Design review of a nanobody against a DUF5666 domain-containing protein

The target was a DUF5666 domain-containing protein from a Verrucomicrobiota bacterium.

Target sequence: MTTRALIFASAFCLTTLAFAQPTTNSPDPAAGAEMTGTIKEYTAGSALVLETLAPSEPVQFKLSKNVTYADKDGKTIEAAGLTMNQKVRVHYTKVGGDNVADKVTLIGN

Starting nanobody, numbered sequentially along the chain: DVQLQASGGGSVQAGGSLRLSCVASQNIDSFAVMGWYRQVPGSQRERVALIYKRGTDYAGSVEGRFTISRDNAKNSIYLQMNNLKPEDSAVYYCRALSFSSYWGQGTQVTVSS

All structures and effects described here were computed, and none was confirmed by experiment.

1. Ala32Leu enlarged a CDR1 residue of the binder that rested against target Gln60. Predicted binding under this mutation was preserved, and the starting design remained the incumbent. Leu32 kept the Gln60 contact and reached target Val49, as did the neighbouring binder residue Val33, but the extra packing brought no clear benefit.

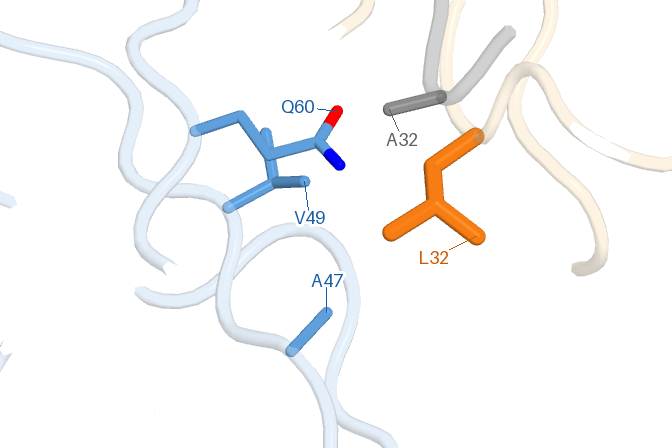
Ala32Leu is shown with target Ala47, Val49 and Gln60, with the old side chain in gray, the new one in orange and target residues in blue. Only one of the repeated predictions is pictured each time, with dashes for its possible hydrogen bonds; the description keeps to bonds found in a majority of the models.

2. Arg95Gly removed a CDR3 side chain that formed a salt bridge with target Glu57. Swapped into the incumbent, the mutation impaired modelled binding and was dropped. The variant could not be placed reliably on the target. Glycine offers neither charge nor packing surface, and it may also have loosened the base of CDR3.

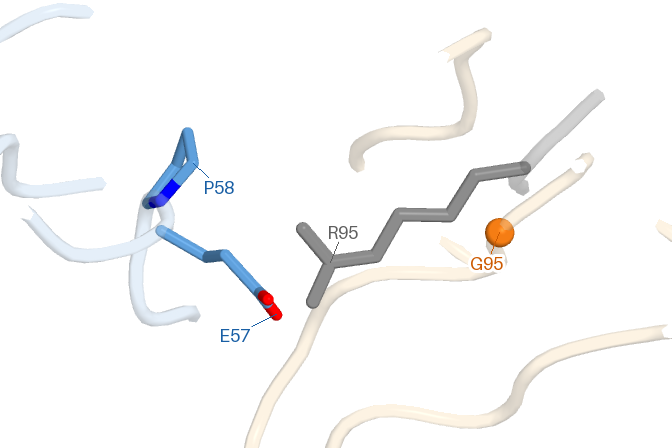
Arg95Gly is shown with target Glu57 and Pro58.

3. Arg95Tyr exchanged the same arginine, paired with target Glu57, for a neutral aromatic residue. By prediction it was a large improvement, and the variant became the incumbent. Tyr95 lay against both Glu57 and Pro58 in a target loop. Nearby, binder Tyr37 moved its hydrogen bond from target Glu57 to the backbone of target Ser56, while binder Arg47 lost its bond to that backbone. Binder Leu97 and Phe99 picked up target Gln60 and Ala47, respectively, and binder Ala32 eased away from Gln60. Aromatic rings pack well against proline, so covering this loop was probably worth more than the salt bridge.

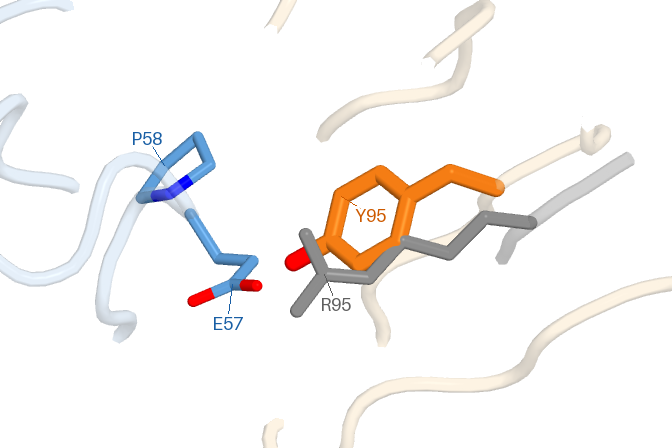
Arg95Tyr is shown with target Glu57 and Pro58.

4. Ala32Asn put a polar amide where the alanine now only grazed target Glu41, Val49 and Gln60. The model estimated that this diminished binding, so alanine stayed. Asn32 packed against Val49 and Gln60 and hydrogen-bonded to the latter, and binder Ser101 gained a bond to target Glu57. However, the backbone of binder Phe99 lost its hydrogen bond to Gln60. The amide may have disturbed that bond or been costly to bury beside a valine.

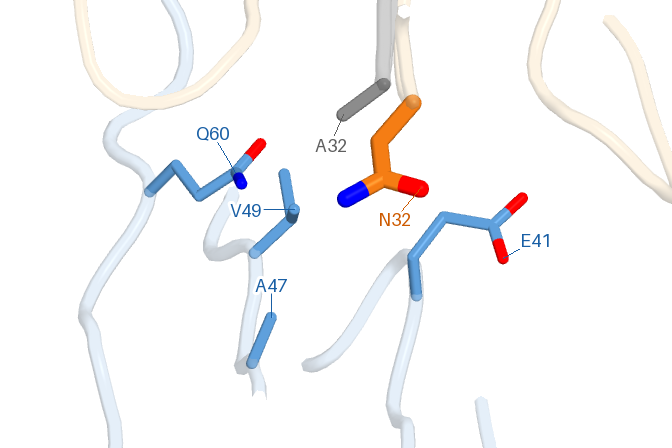
Ala32Asn is shown with target Glu41, Ala47, Val49 and Gln60.

5. Tyr52Glu + Ser98Arg + Phe99Thr altered CDR2 and CDR3 together. Binder Tyr52 had rested on target Lys40 and Glu41, and Ser98 had brushed target Gln60. Phe99 had covered target Ala47, Gln60, Phe61 and Lys62, with a backbone hydrogen bond to Gln60. Set against the incumbent, this variant was predicted to be a far weaker binder and was discarded. No dependable binding geometry emerged. The loss of both aromatic rings was a plausible cause, although the effect could not be assigned to any one mutation.

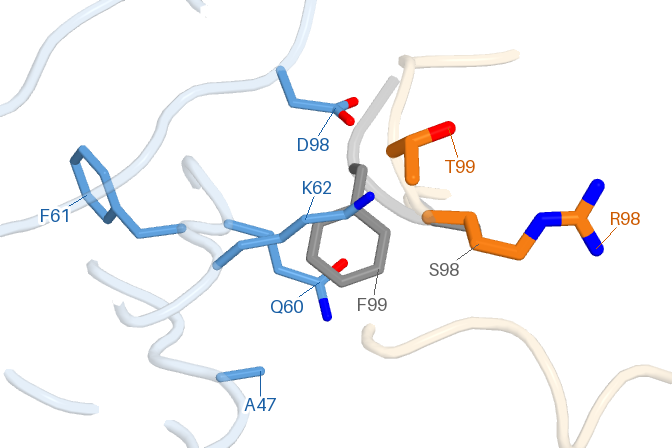
Phe99Thr and Ser98Arg are laid onto the earlier design's pose, beside target Ala47, Gln60, Phe61, Lys62 and Asp98.

6. Tyr95Glu replaced the ring lying on target Glu57 and Pro58 with an acidic side chain. Computed binding was severely impaired, and Tyr95 was retained. The position of the binder became uncertain. Glutamate probably gave up the packing on proline while bringing a negative charge next to Glu57.

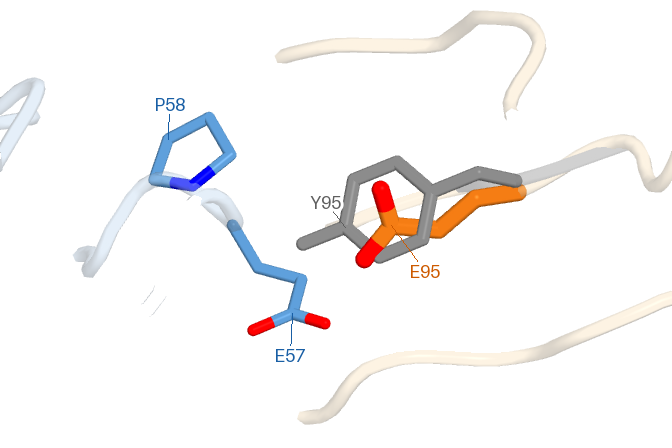
Tyr95Glu is laid onto the earlier design's pose, beside target Glu57 and Pro58.

7. Ala32Phe + Arg54Val + Phe99Trp changed a residue in each CDR. Binder Ala32 had made only glancing contact with target Glu41, Val49 and Gln60, and the backbone of Arg54 had bonded to Glu41. Phe99 had occupied the target patch of Ala47, Gln60, Phe61 and Lys62. Introduced into the incumbent, the mutations boosted predicted binding, and all three were carried forward. Phe32 packed against Ala47, Val49 and Gln60, Trp99 kept the contacts of the phenylalanine, and Val54 scarcely reached Glu41. New hydrogen bonds joined binder Tyr52 to target Glu51 and the backbone of binder Ser98 to Gln60. The larger rings may have covered the target's strands more fully, but none of these mutations was tested alone.

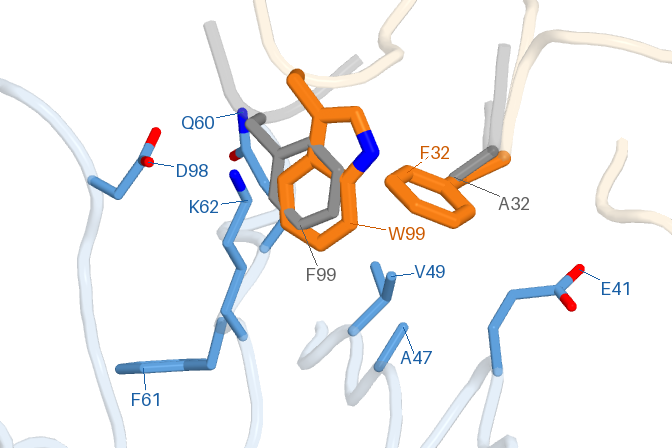
Phe99Trp and Ala32Phe are shown with target Glu41, Ala47, Val49, Gln60, Phe61, Lys62 and Asp98.

8. Asp57Ser removed a CDR2 charge that formed a salt bridge with target Lys40 and also sat close to target Glu51. The prediction made it a likely improvement, and the variant became the incumbent. Ser57 hydrogen-bonded to Glu51, and binder Tyr52 now packed against that glutamate too. Replacing repulsion between two acids with a hydrogen bond apparently outweighed the lost salt bridge.

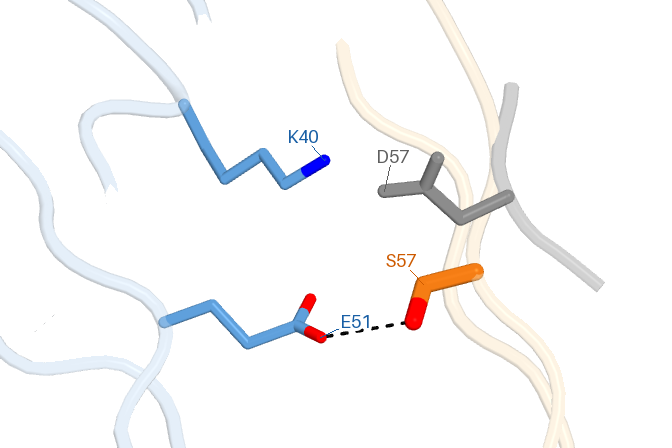
Asp57Ser is shown with target Lys40 and Glu51.

9. Tyr52Arg placed a positive charge where the binder's tyrosine lay against target Lys40, Glu51 and Pro58 and hydrogen-bonded to Glu51. The model estimated that this greatly diminished binding, and the incumbent stood. It yielded no trustworthy arrangement of the complex. Although arginine could in principle pair with Glu51, it probably could not reproduce the fit of the ring, and Lys40 may have repelled it.

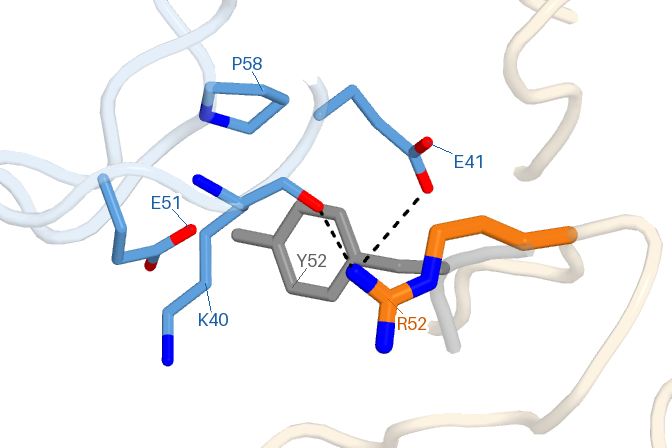
Tyr52Arg is shown with target Lys40, Glu41, Glu51 and Pro58.

10. Ser100Asp added a negative charge at a CDR3 position that only skimmed target Gln60. Compared with the incumbent, the variant was an equivalent binder in the model and was not adopted. Asp100 stayed just as peripheral, which probably explained the indifference. Elsewhere, binder Arg47 gained packing against target Glu51 as binder Tyr52 lost it.

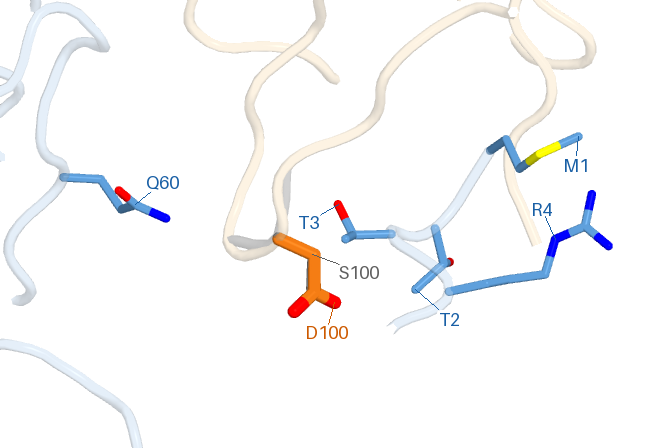
Ser100Asp is shown with target Met1, Thr2, Thr3, Arg4 and Gln60.

11. Leu50Ile shifted the branch point of a CDR2 side chain that rested on target Pro58. Predicted binding under this mutation was sharply impaired, so leucine stayed. Ile50 still touched Pro58, but binder Tyr95 and Leu97 both lost their packing against it, and binder Phe32 lost target Ala47. Branching nearer the backbone may have changed how the proline was seated, allowing a chemically conservative swap to disturb contacts across the interface.

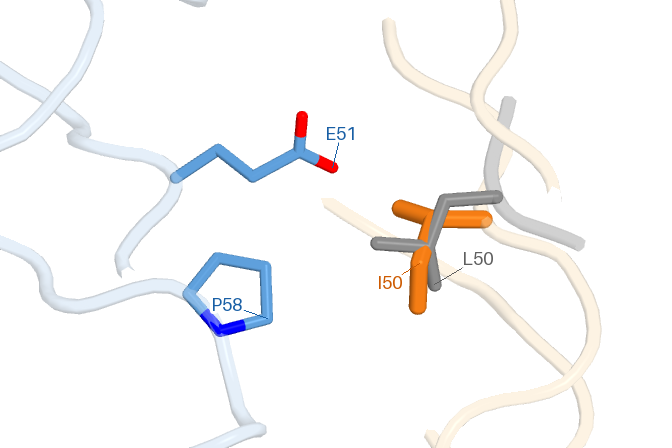
Leu50Ile is shown with target Glu51 and Pro58.

12. Lys53Ser shortened a CDR2 residue that lay against target Glu41 and bonded to it through the backbone. Placed in the incumbent, the mutation did not appreciably alter computed binding and was not kept. Ser53 preserved the backbone bond and traded the packing for a side-chain hydrogen bond to Glu41, while binder Tyr52 lost its packing against target Glu51. The backbone bond, available to either residue, may have been what mattered here.

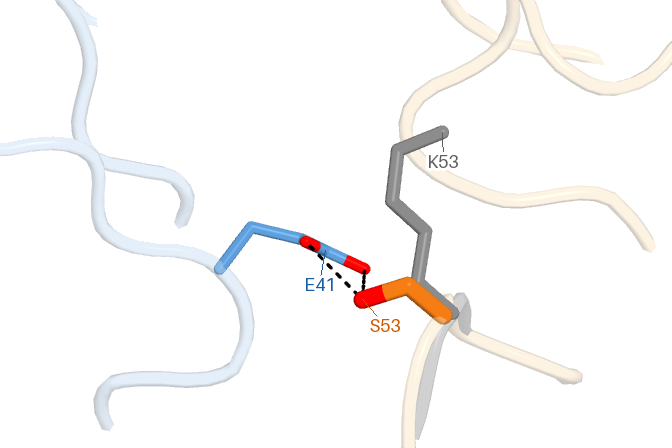
Lys53Ser is shown with target Glu41.

13. Tyr52Ala cut back to a methyl group the binder side chain that met target Lys40, Glu51 and Pro58. It was predicted to be a major setback, and tyrosine was retained. Ala52 hardly reached target Lys40 and Glu41, and binder Lys53 lost both its backbone bond and its packing with Glu41. In exchange, binder Phe32 touched Glu41, while binder Arg47 formed a salt bridge with Glu51 and binder Leu50 packed against it. These gains did not compensate, suggesting that the tyrosine both filled space and held CDR2 against the target.

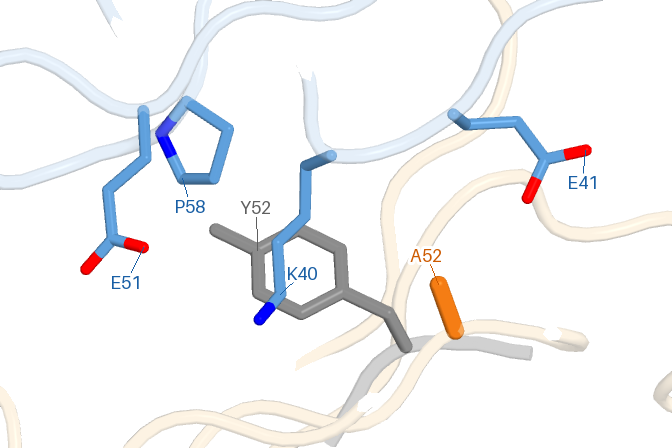
Tyr52Ala is shown with target Lys40, Glu41, Glu51 and Pro58.

14. Ser98Gln lengthened a CDR3 residue whose backbone hydrogen-bonded to target Gln60. By the model's estimate binding diminished, and the mutation was dropped. Gln98 lost that bond and kept only marginal contact with Gln60. Binder Arg47 also replaced binder Tyr52 in packing against target Glu51, but the same exchange had carried no evident cost in trial 10. More probably, the longer side chain disfavored the loop shape that presented the backbone to Gln60.

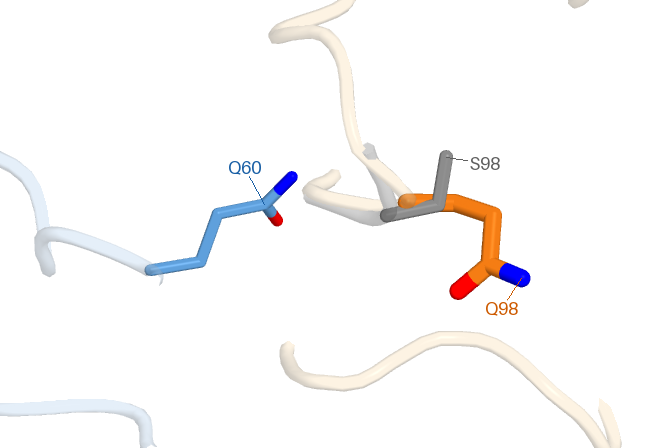
Ser98Gln is shown with target Gln60.

15. Phe32Glu + Tyr52Ile + Ser98Gly again involved all three CDRs. Binder Phe32 had covered target Ala47, Val49 and Gln60, Tyr52 had engaged target Lys40, Glu51 and Pro58, and the Ser98 backbone had bonded to Gln60. Set against the incumbent, the variant was a much weaker binder by prediction and was discarded. Its placement was too uncertain for contacts to be read. A charge on a largely nonpolar patch, the missing tyrosine ring and a more flexible CDR3 could each have contributed, and the trial did not separate them.

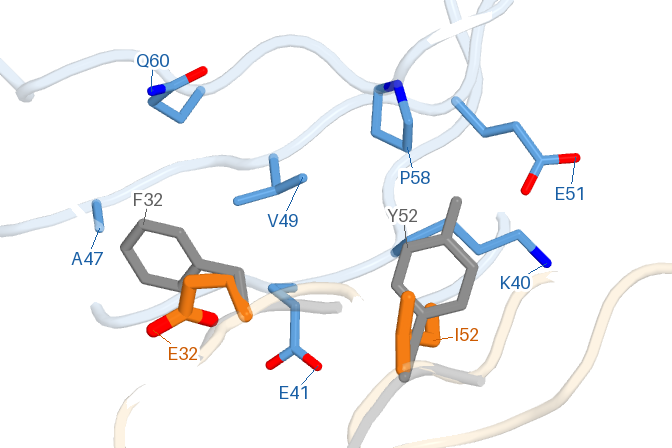
Tyr52Ile and Phe32Glu are laid onto the earlier design's pose, beside target Lys40, Glu41, Ala47, Val49, Glu51, Pro58 and Gln60.

16. Ser100Arg put a long, positive side chain in place of the CDR3 serine that lightly touched target Gln60. Modelled binding was preserved, and the incumbent was unchanged. Arg100 made the same faint contact, so this position appeared to accept either charge.

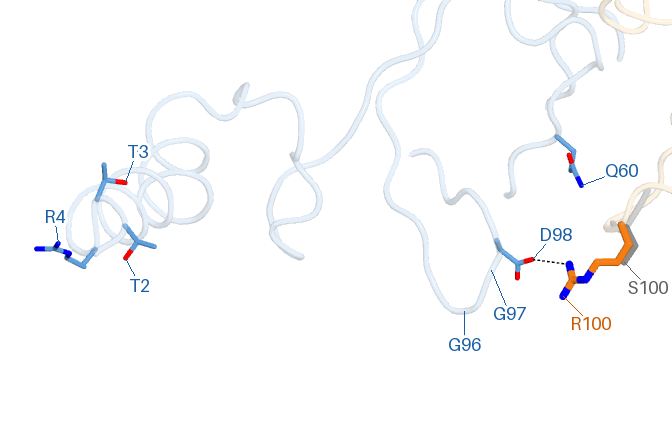
Ser100Arg is shown with target Thr2, Thr3, Arg4, Gln60, Gly96, Gly97 and Asp98.

17. Ser100Ala removed the hydroxyl from the same serine beside target Gln60. Swapped into the incumbent, it left predicted binding essentially unaltered, and serine stayed. Ala100 likewise only grazed Gln60. Together with the aspartate and arginine variants, this suggested that the side chain contributed little to the interface.

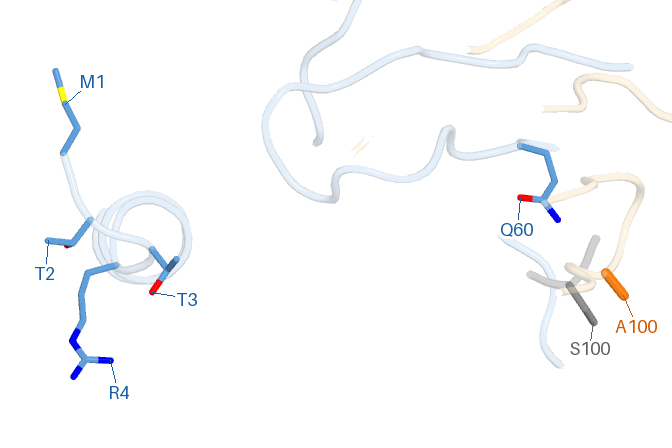
Ser100Ala is shown with target Met1, Thr2, Thr3, Arg4 and Gln60.

The best design was the incumbent established in trial 8, carrying Ala32Phe + Arg54Val + Asp57Ser + Arg95Tyr + Phe99Trp. It was predicted to bind far better than the starting nanobody, and its interface was modelled with confidence.

Final sequence: DVQLQASGGGSVQAGGSLRLSCVASQNIDSFFVMGWYRQVPGSQRERVALIYKVGTSYAGSVEGRFTISRDNAKNSIYLQMNNLKPEDSAVYYCYALSWSSYWGQGTQVTVSS

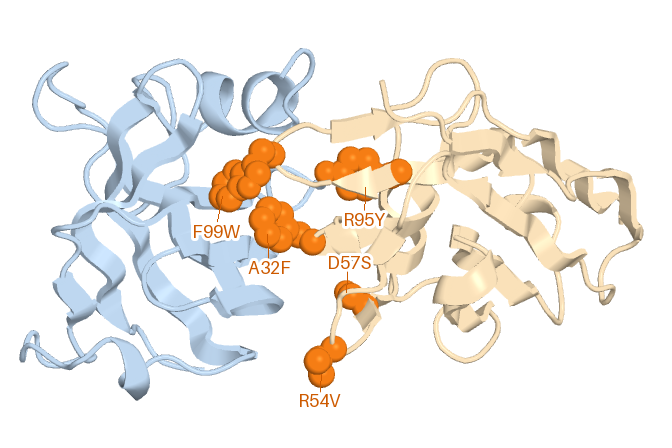
The whole final complex is shown with the target in pale blue, the binder in pale orange and the side chains that differ from the start as orange spheres.

The predictions favored a binder that closely surrounded target Pro58 with nonpolar and aromatic side chains, here Val33, Leu50, Tyr52, Tyr95 and Leu97. Tyrosine was the best residue tried at binder position 95, and position 50 strongly preferred leucine to isoleucine. Every variant lacking Tyr52, which also hydrogen-bonded to target Glu51, fared far worse. The binder's framework residues Tyr37, Arg47 and Trp103 added contacts around target Ser56 and Glu57 but were never varied.

Along the target's strands, the predictions favored aromatic residues at binder positions 32 and 99, covering target Ala47, Val49 and Gln60 through Lys62, although Phe32 and Trp99 were only introduced together with Val54. They also favored serine at binder position 57, as a neutral partner for target Glu51, and at position 98. The backbone hydrogen bonds from binder positions 98 and 99 to target Gln60, and from position 53 to target Glu41, appeared worth preserving. Position 53 accepted serine, and position 100 accepted every residue tried. The binder changes to avoid were an acid at 57 or 95, glycine at 95, asparagine at 32, glutamine at 98, isoleucine at 50 and loss of the tyrosine at 52.